Scientist: The target is a Clostridium MarR family winged helix-turn-helix transcriptional regulator, or one domain of it: MKGAHEFRICLYLKEINSIINNKINNKLKERGLTQSQITVIKFVAHFKKLTITELSEYMSIKKSTCSGIVDRLEKMEVLQRVKDENDKRVTYIIFSRKGQVLSNEIKEDINGCFKEIFNSISEDDLILIENNLEKLSNLIQKN

The starting minibinder is: MIEELKSAIEYLQNLVKEFLEAVKKDPDPDEEEFYYKIFGAQLLFQQLKKAVVDDDDDDDAEEEERLLEEIAQLVDRLFDIAIKQFLHPR

Computed backbone of the complex, before any changes:
């Protein structure tokens, strides 16, 4: 009551996000992957193929850092570099066969984590919470 | 960039100490003061992250990434202290 509602809302959002991220990160640590490697895998899964330049921009990291992460994933046989058929100066990053399997497994791990986190919450409560969060999001964007 | 990142770490380490002392000495500290400092620290982290990306010196990239992760952990610790104090009081 004495504190600002705005501050407490921000703290709750941070806490909830931390719980979700910690659950996912702990699950994916079992696979021996760093957070940066998982992020690369997510972008390659979404875009199917990317250059180092594109990937580093999406990740908001240096190209050299990005290239190092990709080098490790290529050594792990998760990613491969392929040259553009029309311009051999352009090199794309795509999944290997092993990498595509891993990407699907990570997707399933994340879905499992969500089920564990939310399994004790009724559908009615989830709808109520979602509606209030949507209202908050809309009100903040208008201002 | 290395020296700016190390300076930010020292600043954030001192801010963590300030938070711990404040909650120890006062069971009902000023929430707005914590709010202001936490979001200032978050802004500092975002500015340093962008500066590292814009820096042309690739020789330091691995060390810069490590120092940025330490900064992120310190910012998270500031949030954790506030969460414990203001959302889950004893």
């Amino acid at each position: 009551m004495k504190g600002a509602h705005e501050f407490r809302i921000c703290l709750y959002l941070k806490e909830i996000n931390s719980i979700i991220n910690n659950k996912i990160n702990n699950k994916l640590k079992e696979r021996g992957l760093t957070q940066s490697q998982i992020t690369v895998i997510k972008f390659v899964a979404h875009f199917k193929k990317l250059t180092i330049t594109e990937l580093s921009e999406y990740m908001s990291i240096k190209k050299s850092t990005c290239s190092g992460i990709v080098d490790r994933l290529e050594k792990m046989e998760v990613l491969q570099r392929v040259k553009d058929e029309n311009d051999k100066r352009v090199t794309y990053i795509i999944f290997s066969r092993k990498g595509q399997v891993l990407s699907n497994e990570i997707k399933e791990d994340i879905n499992g984590c969500f089920k564990e986190i939310f399994n004790s919450i009724s559908e009615d409560d989830l709808i109520l919470i979602e509606n209030n969060l949507e209202k908050l999001s809309n009100l903040i964007q208008k201002n | 960039m290395i020296e700016e990142l190390k300076s930010a770490i020292e600043y954030l380490q001192n801010l963590v100490k300030e938070f711990l002392e404040a909650v120890k000495k006062d069971p009902d500290p000023d929430e707005e003061e914590f709010y202001y400092k936490i979001f200032g620290a978050q802004l500092l982290f975002q500015q340093l992250k962008k500066a590292v990306v814009d820096d042309d010196d690739d020789d330091d990239a691995e060390e810069e990434e490590r120092l940025l992760e330490e900064i992120a952990q310190l910012v998270d610790r500031l949030f954790d202290i506030a969460i414990k104090q203001f959302l889950h009081p004893r």

All structures and changes in binding here are computed, not measured.

The first candidate puts arginine in place of the binder's Glu31, tyrosine in place of Glu65 and leucine in place of His88. What do the original residues touch?

Colleague: Glu31 packs against target Phe7 and forms a salt bridge with Arg8, Glu65 grazes the target, and His88 hydrogen-bonds to target Glu15. Predicted binding is far weaker, with no reliable pose. Arginine may repel Arg8, and leucine's side chain cannot hydrogen-bond.

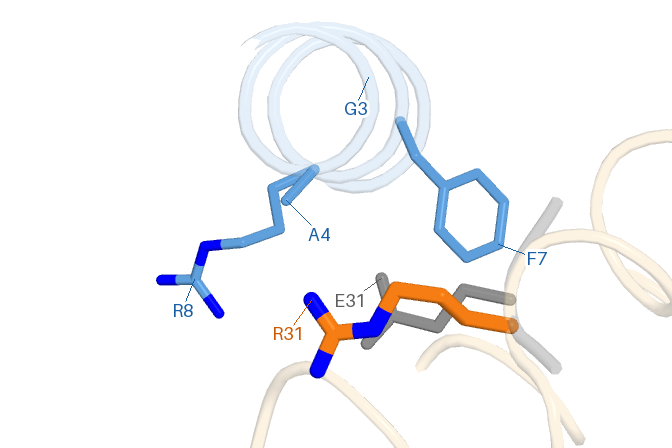
Arginine in place of Glu31 near target Phe7 and Arg8, with old side chains gray, new ones orange and target residues blue. These views use one predicted model apiece and draw its polar contacts as dashes; only those that persist from model to model count as bonds in the text.

Scientist: What about tyrosine in place of both Glu64 and Ala82, valine in place of Ile83 and phenylalanine in place of Leu87?

Colleague: Glu64 pairs with target Lys62; the others, on binder helix 3, contact target Leu11. The model finds binding much less likely and settles on no arrangement. Bulky rings might crowd Leu11.

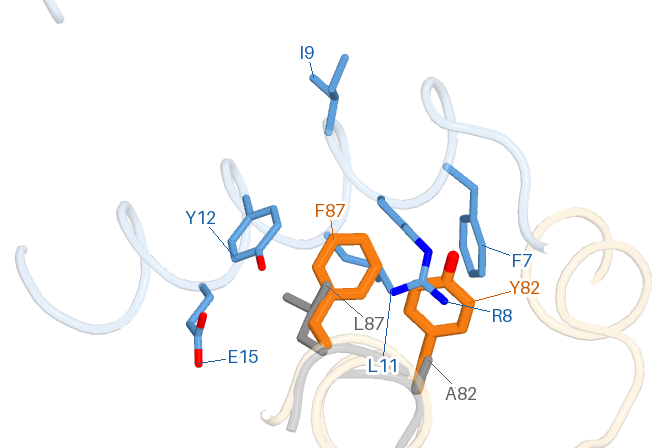
Phenylalanine at 87 and tyrosine at 82, overlaid on the earlier pose near target Leu11 and Tyr12.

Scientist: And alanine in place of Tyr35, arginine in place of Lys49 and isoleucine in place of Phe86?

Colleague: Tyr35 and Phe86 rest against target Phe7, while Lys49 brushes target Ser60. The modelled interface improves, making this the working design. Ile86 adds packing against target Arg8, and binder Phe39 reaches Phe7, perhaps because smaller neighbours leave room.

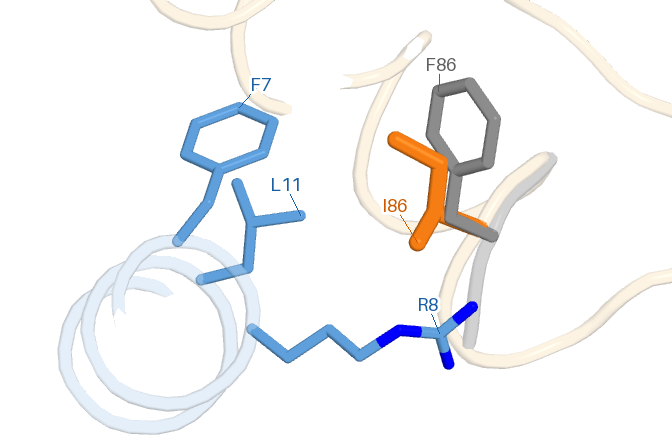
Isoleucine in place of Phe86 beside target Phe7, Arg8 and Leu11.

Scientist: Suppose we put glutamate in place of Lys17, serine in place of Ala41 and histidine in place of Phe45?

Colleague: None of those consistently touches the target. The mutations are predicted to be helpful and join the working design. Binder Arg49 now hydrogen-bonds to target Ser60's backbone, but the new residues make no steady contact, so any effect is presumably indirect.

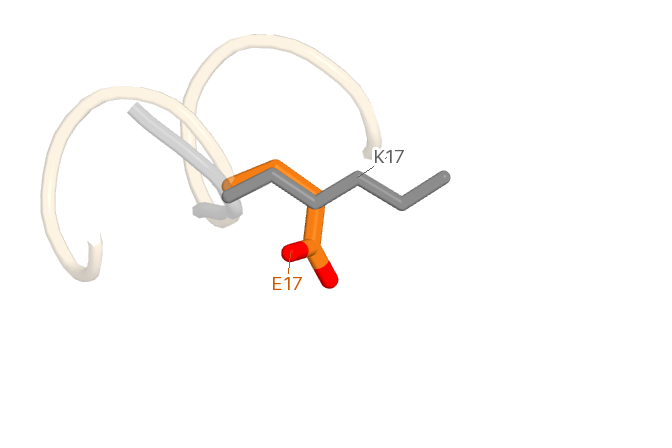
Glutamate in place of Lys17, with no target residue close enough to draw.

Scientist: How about asparagine in place of Glu32, valine in place of Ile38 and glutamine in place of Arg49?

Colleague: Glu32 has no stable partner, Ile38 meets target Phe7, and Arg49 holds target Ser60. This is predicted to impair binding. Gln49 keeps the hydrogen bond without the packing, and Val38 loses Phe7, suggesting both are too short.

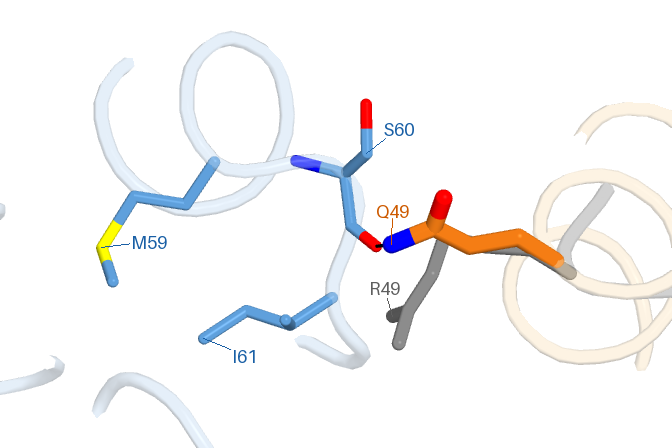
Glutamine in place of Arg49 near target Ser60 and Ile61.

Scientist: Valine in place of Ala35, lysine in place of Glu65 and phenylalanine in place of Leu87?

Colleague: Ala35 adjoins target Phe7, Glu65 skims the target, and Leu87 nestles among target Arg8, Leu11 and Tyr12. The modelled interface deteriorates sharply, leaving no dependable pose. Extra bulk or the reversed charge could be responsible.

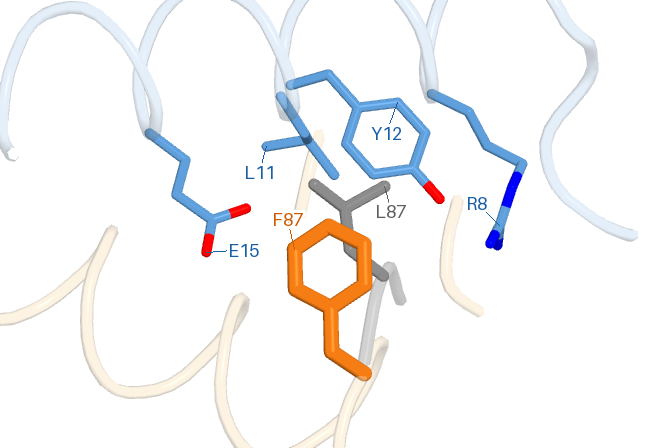
Phenylalanine in place of Leu87 near target Arg8, Leu11 and Tyr12.

Scientist: What happens with isoleucine in place of Val52 and leucine in place of both Ala82 and Ile86?

Colleague: Val52 touches target Lys62, Ala82 touches target Leu11, and Ile86 spans target Phe7, Arg8 and Leu11. Predicted binding is weaker. Leu82 reaches Phe7, but Leu86 stops packing against Phe7 and Arg8, and binder Phe34 loses Phe7 too. Shape apparently matters even among similar hydrophobic residues.

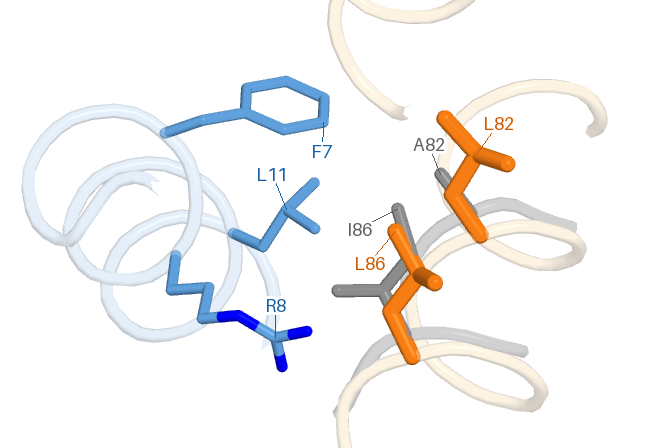
Leucines in place of Ile86 and Ala82 by target Phe7, Arg8 and Leu11.

Scientist: Consider glutamate in place of both Val52 and Leu87, with asparagine in place of Ile83.

Colleague: Val52 lies against target Lys62, while Ile83 and Leu87 cover target Leu11. The set is predicted to be very harmful, and no convincing complex emerges. Burying polar groups against leucine probably costs them their water without offering replacement partners.

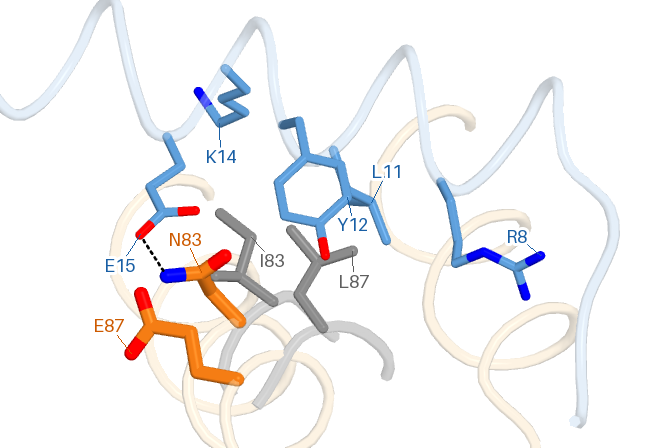
Glutamate at 87 and asparagine at 83 near target Leu11, Tyr12 and Glu15.

Scientist: And aspartate in place of Glu31, glycine in place of Val52, methionine in place of Ala61 and glutamate in place of Ala82?

Colleague: On the target, Glu31 pairs with Arg8, Val52 contacts Lys62, Ala61 grazes Ser64 and its neighbours, and Ala82 meets Leu11. By the model, this candidate is far less likely to bind. The pose shifts, Asp31 trades the salt bridge for target Gly3's backbone, and binder Phe34 and Ile38 leave target Phe7. Glu82's charge against Leu11 may add to the cost.

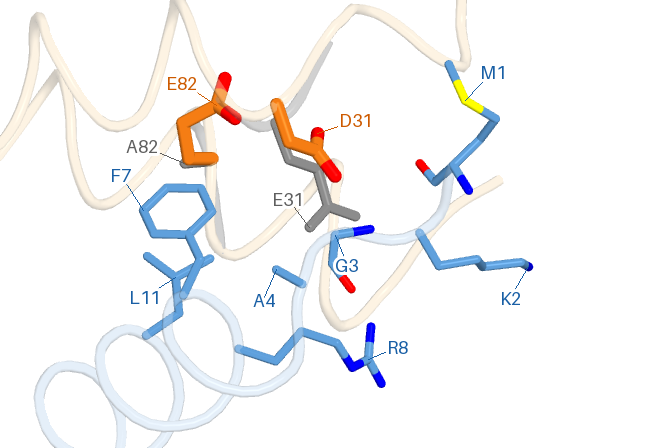
Aspartate at 31 and glutamate at 82 with target Gly3, Arg8 and Leu11.

Scientist: What of valine in place of Ile9, alanine in place of Leu43 and phenylalanine in place of Ile86?

Colleague: Only Ile86 steadily contacts the target, at Phe7, Arg8 and Leu11. The mutations are predicted to be harmless but offer no gain, so the working design stays. Phe86 still covers Phe7 and Leu11, suggesting isoleucine alone does not explain the earlier improvement.

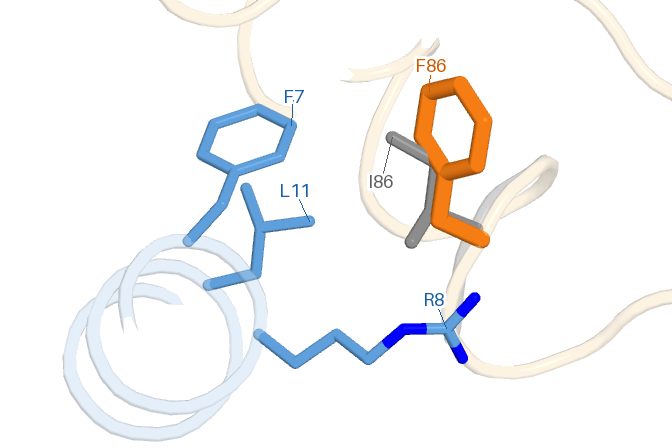
Phenylalanine in place of Ile86 beside target Phe7, Arg8 and Leu11.

Scientist: Aspartate in place of Glu31, proline in place of Ala61 and isoleucine in place of Leu87?

Colleague: Glu31 and Leu87 both engage target Arg8; Ala61 is peripheral. These are predicted to impair binding. Ile87 keeps leucine's partners, but Asp31 again turns to target Gly3, probably too short for the salt bridge. Proline could also disturb helix 3.

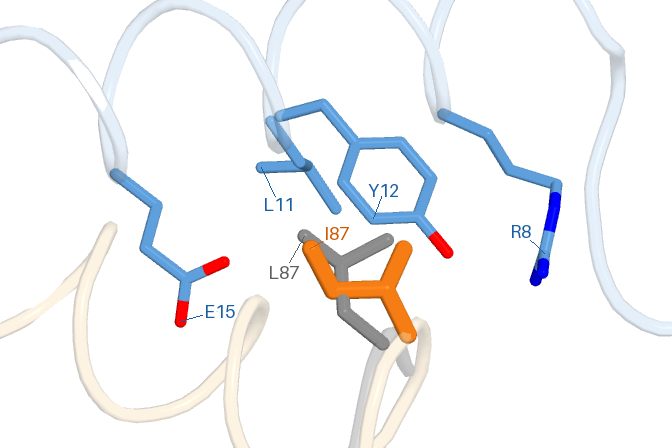
Isoleucine in place of Leu87 near target Arg8, Leu11 and Tyr12.

Scientist: How do isoleucine in place of Arg49, tryptophan in place of Asp55 and aspartate in place of Ile83 fare?

Colleague: Arg49 bonds to target Ser60, Asp55 brushes target Lys62, and Ile83 lies across target Leu11, Lys14 and Glu15. Predicted binding is much weaker. Ile49 loses the hydrogen bond, while Asp83 abandons Leu11 and sits near Glu15, where like charges presumably repel.

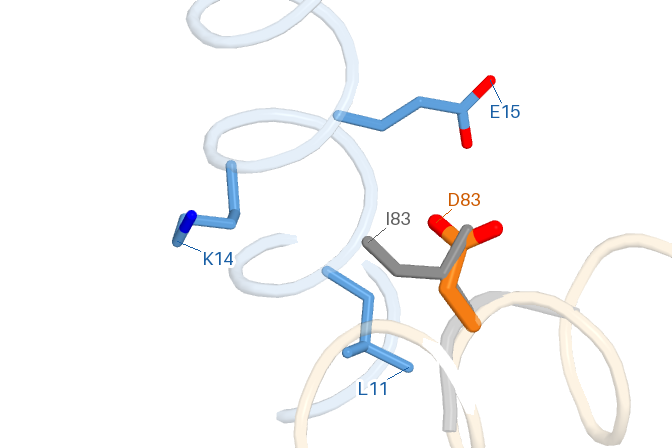
Aspartate in place of Ile83 near target Leu11, Lys14 and Glu15.

Scientist: Then glutamine in place of Phe79, glutamate in place of Ile86 and phenylalanine in place of Leu87?

Colleague: The original residues all press against target Leu11. The modelled interface deteriorates severely, with no trustworthy pose. Polar residues at 79 and 86 likely strip away much of that hydrophobic cover.

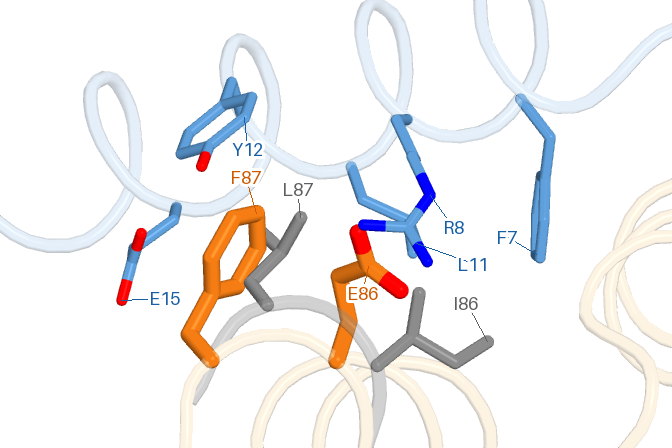
Phenylalanine at 87 and glutamate at 86, overlaid on the earlier pose near target Phe7, Arg8 and Leu11.

Scientist: What about aspartate in place of Glu32, serine in place of Asp58, valine in place of Ala82 and alanine in place of Ile83?

Colleague: Glu32 lacks a steady contact, Asp58 pairs with target Lys62, and Ala82 and Ile83 touch target Leu11. The combination is predicted to be harmful. Val82 gains target Phe7, but that seemingly cannot offset the lost salt bridge and Ala83 hardly reaching Leu11.

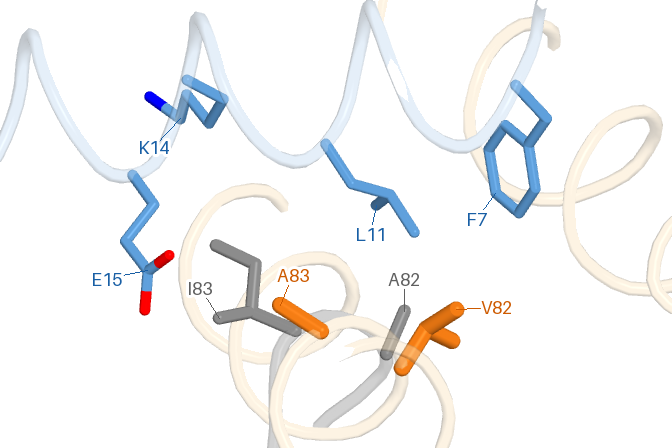
Valine at 82 and alanine at 83 beside target Phe7, Leu11 and Glu15.

Scientist: Tyrosine in place of Phe39, valine in place of Glu64 and phenylalanine in place of Leu87?

Colleague: Phe39 contacts target Phe7 and Cys10, Glu64 pairs with target Lys62, and Leu87 meets target Arg8, Leu11 and Tyr12. Binding becomes far less likely, by the model. Tyr39 loses Cys10 and Val64 loses the salt bridge. Phe87 keeps its partners, yet binder Ile86 slips off Leu11, possibly displaced by the ring. Every candidate with Phe87 fares much worse, though it never appears alone.

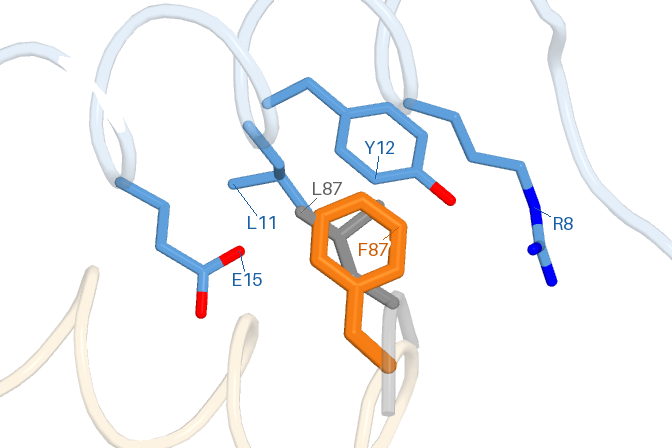
Phenylalanine in place of Leu87 among target Arg8, Leu11, Tyr12 and Glu15.

Scientist: And alanine in place of Leu43, asparagine in place of Asp57, glutamate in place of Ala72 and tryptophan in place of Phe79?

Colleague: Leu43 and Ala72 make no lasting target contact, Asp57 has a backbone hydrogen bond with target Lys62, and Phe79 covers target Leu11 and Lys14. This is predicted to improve binding and becomes the working design. Trp79 also reaches target Cys10, Asn57 keeps its bond, and binder Val52 gains one to Lys62, although Glu64's salt bridge and some packing disappear. The larger ring plausibly helps, but its contribution is not isolated.

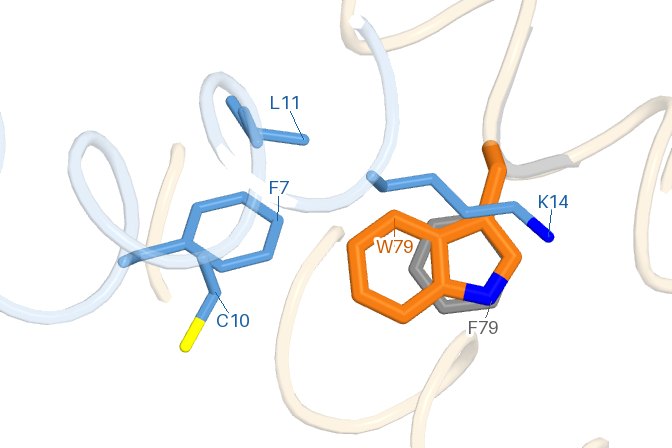
Tryptophan in place of Phe79 beside target Cys10, Leu11 and Lys14.

Scientist: Which design is best overall?

Colleague: That one, with a confidently modelled interface and predicted binding far stronger than at the start: MIEELKSAIEYLQNLVEEFLEAVKKDPDPDEEEFAYKIFGSQALHQQLRKAVVDDDNDDDAEEEERLLEEIEQLVDRLWDIAIKQILHPR

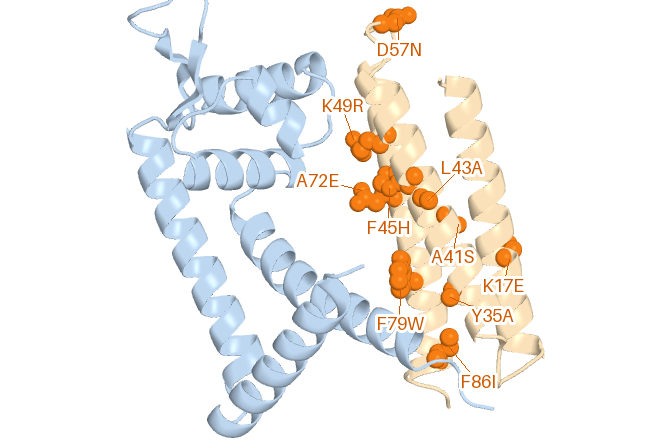
The final complex, target pale blue and binder pale orange, with side chains differing from the start as orange spheres.

Scientist: So what does this target want from a binder?

Colleague: The predictions favor hydrophobic cover over target Phe7, Cys10, Leu11 and Tyr12. On the binder, that means aromatics at 34, 39 and 79, a small residue at 35, isoleucine at 83, isoleucine or phenylalanine at 86, and leucine at 87.

Around that patch, they favor polar partners: binder Glu31 for target Arg8, Asp76 for Lys14, His88 for Glu15, Arg49 for Ser60, and Asp58 with nearby backbone groups for Lys62.

Since the mutations come in groups, individual blame is uncertain, but the predictions argue against polar residues facing target Leu11, like charges near target Arg8 or Glu15, shorter side chains at binder positions 31 or 83, and phenylalanine at 87.